The target is the carrier domain of PsoA, a hybrid polyketide synthase and nonribosomal peptide synthetase from Aspergillus fumigatus.

Target sequence: TPTEARLRDVWKNVLGDIASSIPIRRSSDFFSVGGNSLILLALKAEIAQVFGVGLSVSELFQASTLELLAARLDGTS

The site centres on a loop running from G52 to S56. Neighbouring helices contribute T3 to N13, K44 to F51, E59, and R72 to D74.

The binder is an antibody Fv, which starts as: VH: QVQLVQSGAEVKKPGASVKVSCKASGYTFTYYNLNWMRQAPGQGLEWMGWINPRDGDTTYADKFQGRVTFTLDTSISTAYMELSRLRSDDTAVYYCARPNWKENGAALAYWGQGTLVTVSS VL: DVVMTQSPLSLPVTLGQPASISCRSSQSLLRSRGYTELHWYLQKPGQSPQLLIYLVSNRASGVPDRFSGSGSGTDFTLKISRVEAEDVGVYYCMQNYHLPHTFGQGTKLEIK

Folding the sequences together gives this model.
């Protein structure tokens, strides 16, 4: 989806070099591809900048795959 | 039908505090960060910061850190900006605003009508 | 802080003539391909700012096609092909890529 595509770019920016060698798919889990709780705070901040949407830390833990987080940003979950 | 309706004008003395409200309607209040700006008479716009309505997390521009507090009452879809230790150069119109991500990205698409705060001795 | 510098600050224009406003940022506003975080607002006399152009070149809903935006990286331009009386006001560029978000000083457009 367009939201998934935009969010993929956000994940790449936040993960940096970690993401350069790994494809990020809609089923990819943020923590499985190298994310951690510190990088998760950077993700929260970047989402606010890119989407204007404030997500909670607990929402980011719960919607930890690309497709689930994108659905949350679309307001469908 | 999205609306941001702000509280009325205020006149304050130096050293006092002011609390401006911004009541949201026409959308899910917790969906977007609510931004605060101000504009001194005859001058430009200045971003003060924002609040995340889902968890209350705030970001303040350094210039206002220590004097401004953003708060929420989600039960009435209302955000608040409180500015303390007022000085005469805090005289300004204060605005709340939010983006509309699907339409305009993170650009501030909806603005409140503004609240004039006058600080005079 | 990212400094947004507008030029000119005062822009008297004859009705029907073109107008051009420059905005320069002290740092790049390119976040990713197709996403340069530069926006333009118009504040008409006595009104709140209104979104005019977002992401460099996209007109907000209801904005006439005589308004266009262009630029890249750090240099941006807003153009009005034929100025009308309703275009009077102060134009601001704004960046929201770097914290704190910052506005240009404003360009006051007036009919001479």
């Amino acid at each position: 989806t367009p939201t998934e595509a935009r969010l993929r770019d956000v994940w790449k920016n936040v993960l940096g070099d970690i993401a350069s060698s790994i494809p990020i798919r809609r089923s990819s889990d943020f923590f499985s591809v190298g994310g951690n709780s510190l990088i998760l705070l950077a993700l929260k901040a970047e989402i606010a900048q890119v989407f204007g949407v404030g997500l909670s830390v607990s929402e980011l833990f719960q919607a930890s795959t690309l497709e689930l987080l994108a659905a949350r940003l679309d307001g469908t979950s | 039908q999205v609306q941001l309706v702000q509280s009325g004008a205020e006149v304050k003395k130096p050293g006092a505090s002011v609390k401006v409200s911004c009541k949201a309607s026409g959308y899910t209040f917790t969906y977007y960060n609510l931004n605060w700006m101000r504009q001194a008479p005859g001058q430009g716009l200045e971003w003060m910061g924002w609040i995340n309505p889902r968890d209350g997390d705030t970001t303040y521009a350094d210039k206002f850190q220590g004097r401004v507090t953003f708060t929420l009452d989600t039960s009435i879809s209302t955000a608040y900006m409180e500015l303390s230790r007022l000085r005469s150069d805090d005289t300004a119109v204060y605005y709340c605003a939010r983006p509309n991500w699907k339409e305009n990205g993170a650009a501030l698409a909806y603005w409140g009508q503004g609240t004039l705060v006058t600080v005079s001795s | 802080d990212v400094v947004m510098t507008q030029s000119p600050l005062s822009l008297p224009v004859t009705l029907g003539q073109p107008a051009s406003i420059s905005c320069r940022s002290s740092q790049s506003l390119l976040r990713s391909r197709g996403y340069t975080e530069l926006h333009w607002y118009l504040q008409k006399p006595g009104q709140s700012p209104q979104l005019l152009i977002y992401l460099v070149s996209n007109r907000a809903s209801g904005v006439p096609d005589r308004f266009s935006g262009s630029g890249s990286g750090t240099d941006f331009t807003l153009k009005i092909s034929r100025v009308e009386a309703e275009d009077v006001g102060v134009y601001y560029c704004m960046q929201n890529y770097h914290l704190p978000h910052t506005f240009g000083q404003g360009t006051k457009l007036e009919i001479k």

Binder residues carry H: for the heavy chain or L: for the light, and target residues have no prefix. Numbering is sequential along each chain. All structures and binding outcomes here are computed, not measured.

## Mutant 1: H:R54S and L:S32Y

In CDR-H2, H:R54 lies against the loop, hydrogen-bonds to the G54 backbone and forms a salt bridge with E59. In CDR-L1, L:S32 only grazes D9. Compared with the start, this mutant ranks far higher for predicted binding, and both mutations are kept.

H:S54 hydrogen-bonds to the backbone of G54 and S56, while L:Y32 covers D9, V10 and N13 and hydrogen-bonds to E46. Either a neater fit at the loop or the added aromatic surface could explain the gain.

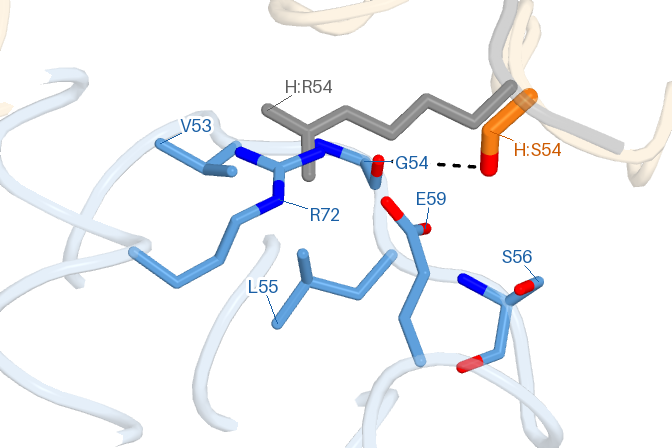
H:R54S, with the old side chain gray, the new one orange, and target residues including G54, S56 and E59 blue. Dashes in these pictures mark polar contacts in a single prediction; the discussion ignores those that don't recur across predictions.

## Mutant 2: H:W50V and H:S54L

H:W50, in CDR-H2, rests on A48 and Q49, and H:S54 bonds to the loop backbone. With these mutations, the target is expected to be held far more weakly than by the best design so far, so both are dropped.

No reliable pose emerges. Valine offers less surface than tryptophan and leucine lacks serine's hydroxyl, so either could be responsible.

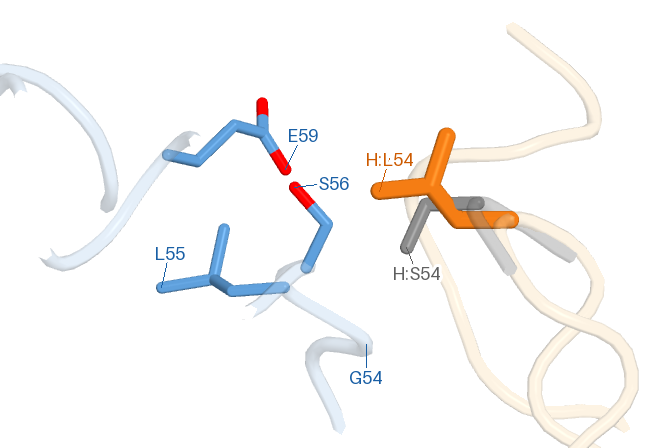
H:S54L beside G54, L55, S56 and E59.

## Mutant 3: H:S54D

Here H:S54, with its bonds to G54 and S56, changes alone. The mutant is predicted to be a far poorer binder than the best design so far, and serine stays.

Aspartate bonds to S56 but loses G54 and puts a negative charge near E59. Repulsion and the lost bond probably both contribute.

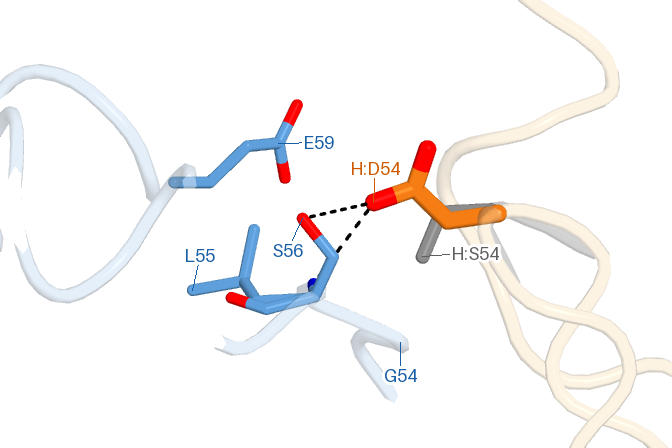
H:S54D with G54, S56 and E59.

## Mutant 4: H:D55H

H:D55, in CDR-H2, forms a salt bridge with K44. After H:D55H, the modelled complex is far less stable, so aspartate remains.

The pose is too uncertain to read, but a mostly neutral histidine presumably cannot replace a carboxylate as lysine's partner.

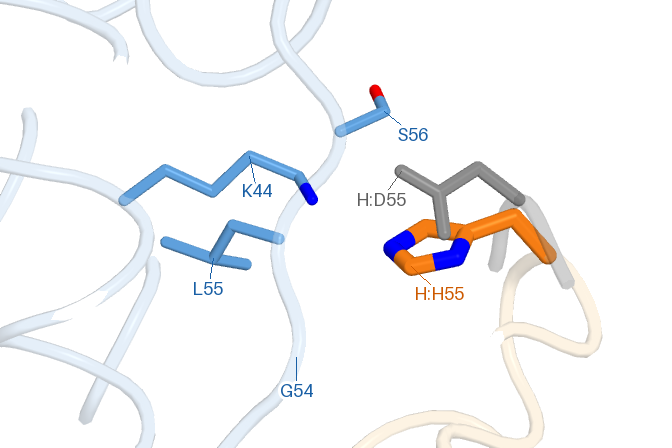
H:D55H near K44 and loop residues G54 to S56.

## Mutant 5: H:N33I

H:N33, in CDR-H1, makes a backbone-to-backbone hydrogen bond with G52. With isoleucine, the interface is predicted to bind better, making this the best design so far.

The backbone bond survives, and the new side chain nestles against A48, G52, V53 and G54. That nonpolar packing seems to outweigh the loss of a bond from the L:Y97 backbone to Q49.

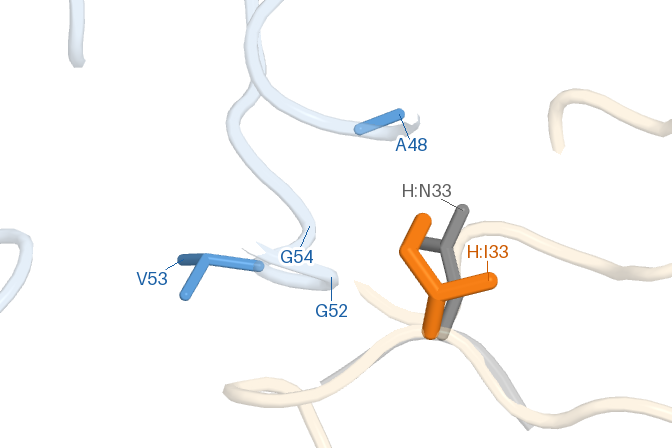
H:N33I among A48, G52, V53 and G54.

## Mutant 6: H:A106L and L:G34E

H:A106, in CDR-H3, skims Q49 through G52, and L:G34, in CDR-L1, just reaches R6. Against the best design so far, the mutant ranks lower for computed binding and is set aside.

Leucine packs against Q49 and F51, but glutamate sits near the like-charged D9. The L:R31 salt bridge to E46 and the L:H101 hydrogen bond to Q49 disappear. Repulsion, crowding or both may be at work.

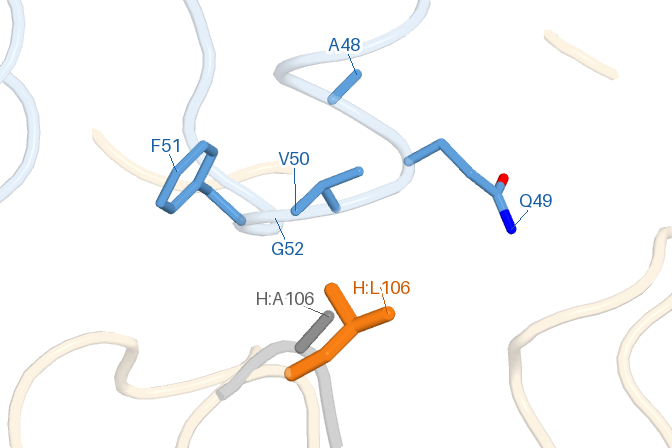
H:A106L with the stretch from A48 to G52.

## Mutant 7: H:Y32R and L:Y97L

H:Y32, in CDR-H1, leans on V53, while L:Y97, in CDR-L3, brushes Q49. Were these mutations adopted, the predicted hold on the target would be far weaker, so both tyrosines stay.

Arginine trades V53 for a hydrogen bond to T76, leucine still hardly meets Q49, and L:H101 loses its bond there. Uncovering V53 is a plausible cost, though neither mutation is tested alone.

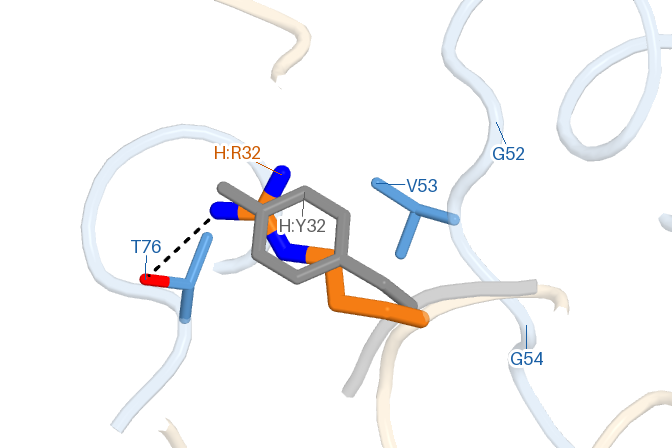
H:Y32R with V53, its flanking glycines and T76.

## Mutant 8: H:W50L and L:R31H

H:W50 covers A48 and Q49, and L:R31, in CDR-L1, pairs with E46 and touches V50. This mutant is expected to be a much poorer binder than the best design so far and is discarded.

There is no dependable pose to inspect. Losing the broad ring, the positive charge facing E46, or both could account for the drop.

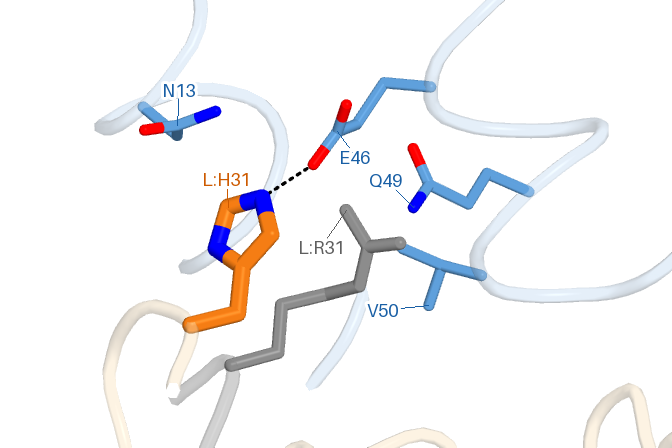
L:R31H near N13, E46, Q49 and V50.

## Mutant 9: H:N52L and H:S54K

H:N52, in CDR-H2, touches G54 and hydrogen-bonds to the L55 backbone, between the two bonds made by H:S54. Following these mutations, the computed complex is much less stable, and neither is kept.

Leucine still touches G54 and lysine gains a salt bridge with E59, but all three bonds to the backbone vanish. An exposed charge pair seems a poor exchange for that network.

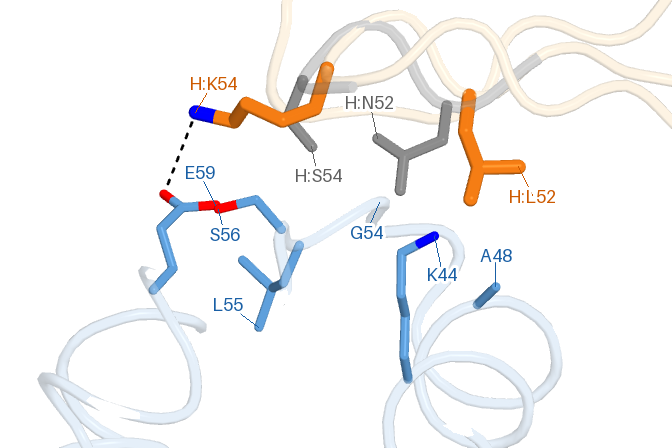
H:N52L and H:S54K with K44, G54, L55, S56 and E59.

## Mutant 10: H:P99R and L:Y32T

H:P99, in CDR-H3, sits on G52, and L:Y32 spans D9, V10, N13 and E46. The mutant's interface is predicted to bind worse, so both residues remain.

Arginine retains G52 and adds hydrogen bonds to the backbone of A48 and Q49, while threonine makes no lasting contact. Losing the tyrosine may dominate, even though L:R33 picks up a salt bridge with D9, but removing proline could also loosen CDR-H3.

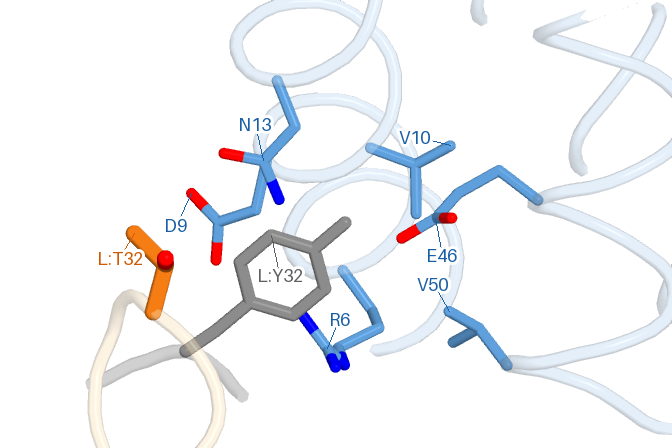
L:Y32T with D9, V10, N13 and E46.

## Mutant 11: H:W50S

This time H:W50, lying over A48 and Q49, changes alone. Set against the best design so far, the mutant ranks lower for predicted binding, and tryptophan stays.

Serine makes no persistent target contact, suggesting that this position needs a large side chain to reach the helix.

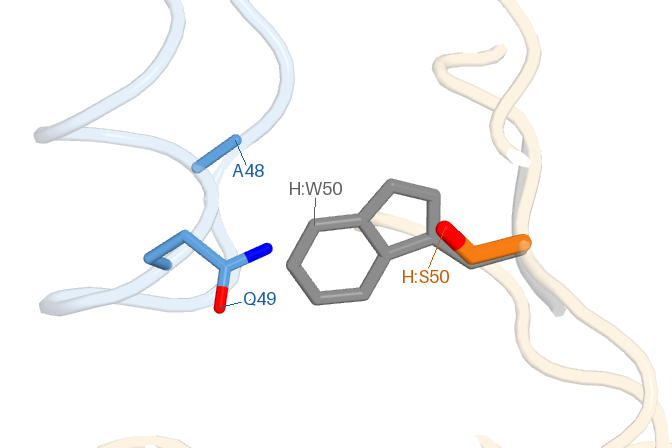
H:W50S opposite A48 and Q49.

## Mutant 12: H:W101L

H:W101, in CDR-H3, hydrogen-bonds to T3 and packs against R6 and F51. With leucine there, the target is expected to be held more weakly, so the mutation is dropped.

Leucine keeps F51 and reaches V53 and L73, but gives up T3 and R6. Hydrophobic contact alone apparently cannot replace an indole ring, which is broad and also donates a hydrogen bond.

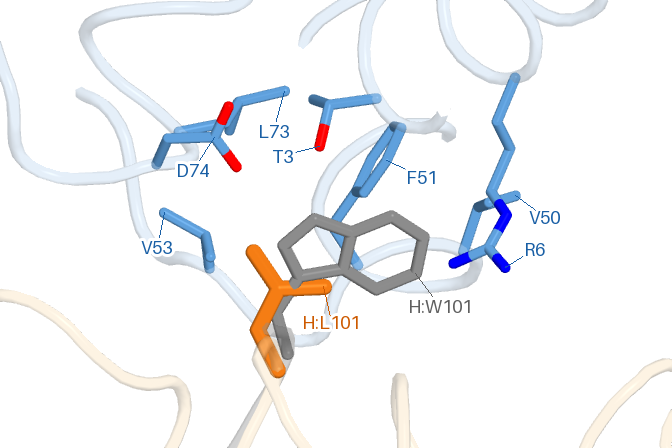
H:W101L among T3, R6, F51, V53 and L73.

## Mutant 13: L:G34I

L:G34 has only a glancing contact with R6. The isoleucine mutant is predicted to be about on par with the best design so far and is not carried forward.

Isoleucine merely grazes D9, and gains nearby, including an L:Y35 hydrogen bond to D9, bring no clear benefit. This position probably lies at the rim, where bulk is tolerated.

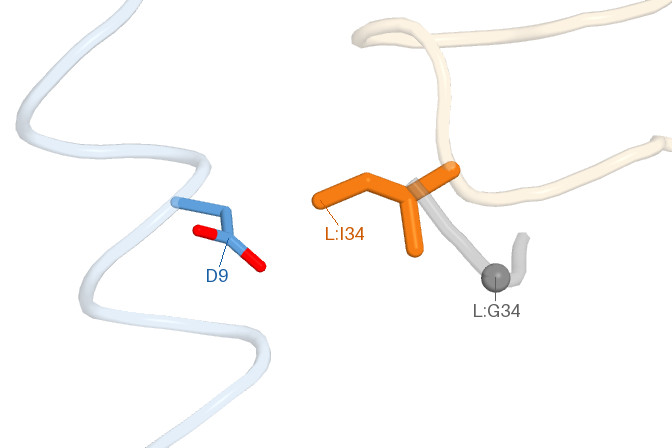
L:G34I beside D9.

## Mutant 14: H:Y31H and H:K102L

H:Y31, in CDR-H1, pairs backbones with G54, hydrogen-bonds to the backbone of R72, L73 and G75, and rests on R72 and G75. H:K102, in CDR-H3, lies against D74. After both mutations, the modelled complex is more stable, and this becomes the best design so far.

Histidine keeps the G54 and L73 bonds and packs against V53 and L73, while leucine still touches D74. L:Y32 gains a bond to N13, and L:Y97 regains its bond to Q49. The smaller ring may seat better, but the credit cannot be divided between the mutations.

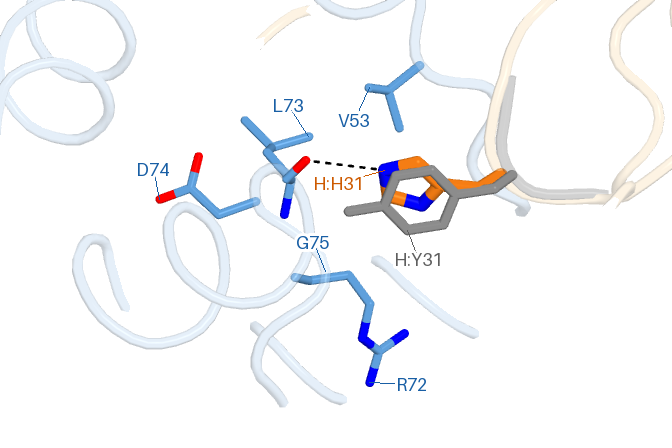
H:Y31H with V53 and R72 to G75.

## Mutant 15: H:W101V

H:W101 now packs against T3, R6 and F51, still hydrogen-bonding to T3. For the valine mutant, the interface is computed to bind worse, so tryptophan remains.

Valine touches F51 and V53, and H:Y32 loses its own contact with V53. As with leucine, failing to reach T3 and R6 is the likely cost.

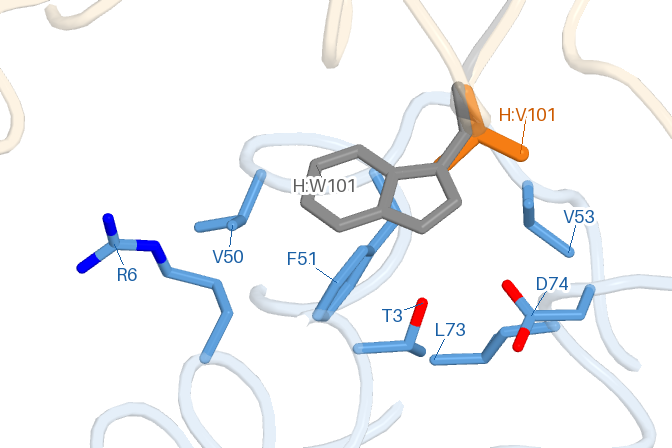
H:W101V among T3, R6, F51 and V53.

## The overall best design and what the target wants

Mutant 14 is the best overall, with predicted binding far better than the start. It carries H:Y31H, H:N33I, H:R54S, H:K102L and L:S32Y.

Final sequence: VH: QVQLVQSGAEVKKPGASVKVSCKASGYTFTHYILNWMRQAPGQGLEWMGWINPSDGDTTYADKFQGRVTFTLDTSISTAYMELSRLRSDDTAVYYCARPNWLENGAALAYWGQGTLVTVSS VL: DVVMTQSPLSLPVTLGQPASISCRSSQSLLRYRGYTELHWYLQKPGQSPQLLIYLVSNRASGVPDRFSGSGSGTDFTLKISRVEAEDVGVYYCMQNYHLPHTFGQGTKLEIK

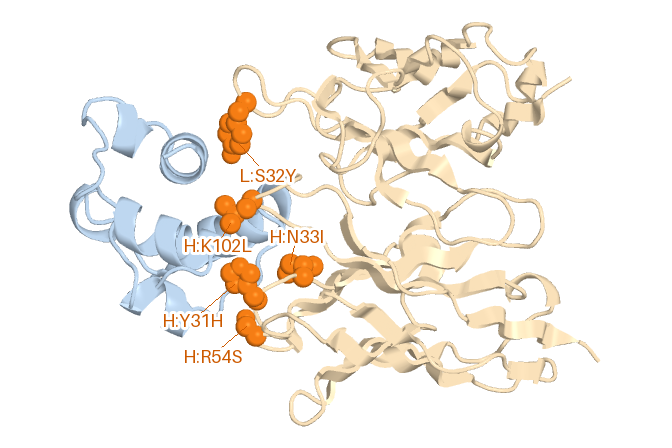
The whole final complex, with the target pale blue, the binder pale orange and side chains that differ from the start as orange spheres.

The predictions favor a binder that grips the backbone of the G52 to S56 loop, through the main chain of H:H31 and H:I33 and the small, neutral, polar side chains of H:N52 and H:S54. Around these bonds they favor nonpolar packing: H:I33 against A48 and the loop, H:Y32 on V53, H:W50 over A48 and Q49, and H:W101 spanning T3, R6 and F51. L:Y32 extends the interface to D9, V10 and N13, although its contribution is never isolated. Complementary charges complete the site, with H:D55 and H:D57 facing K44 and L:R31 facing E46.

The predictions argue against shrinking either tryptophan, removing the charge of H:D55, or placing an acid near E59 and possibly D9. They also suggest that a salt bridge to E59 is not worth giving up hydrogen bonds to the loop backbone.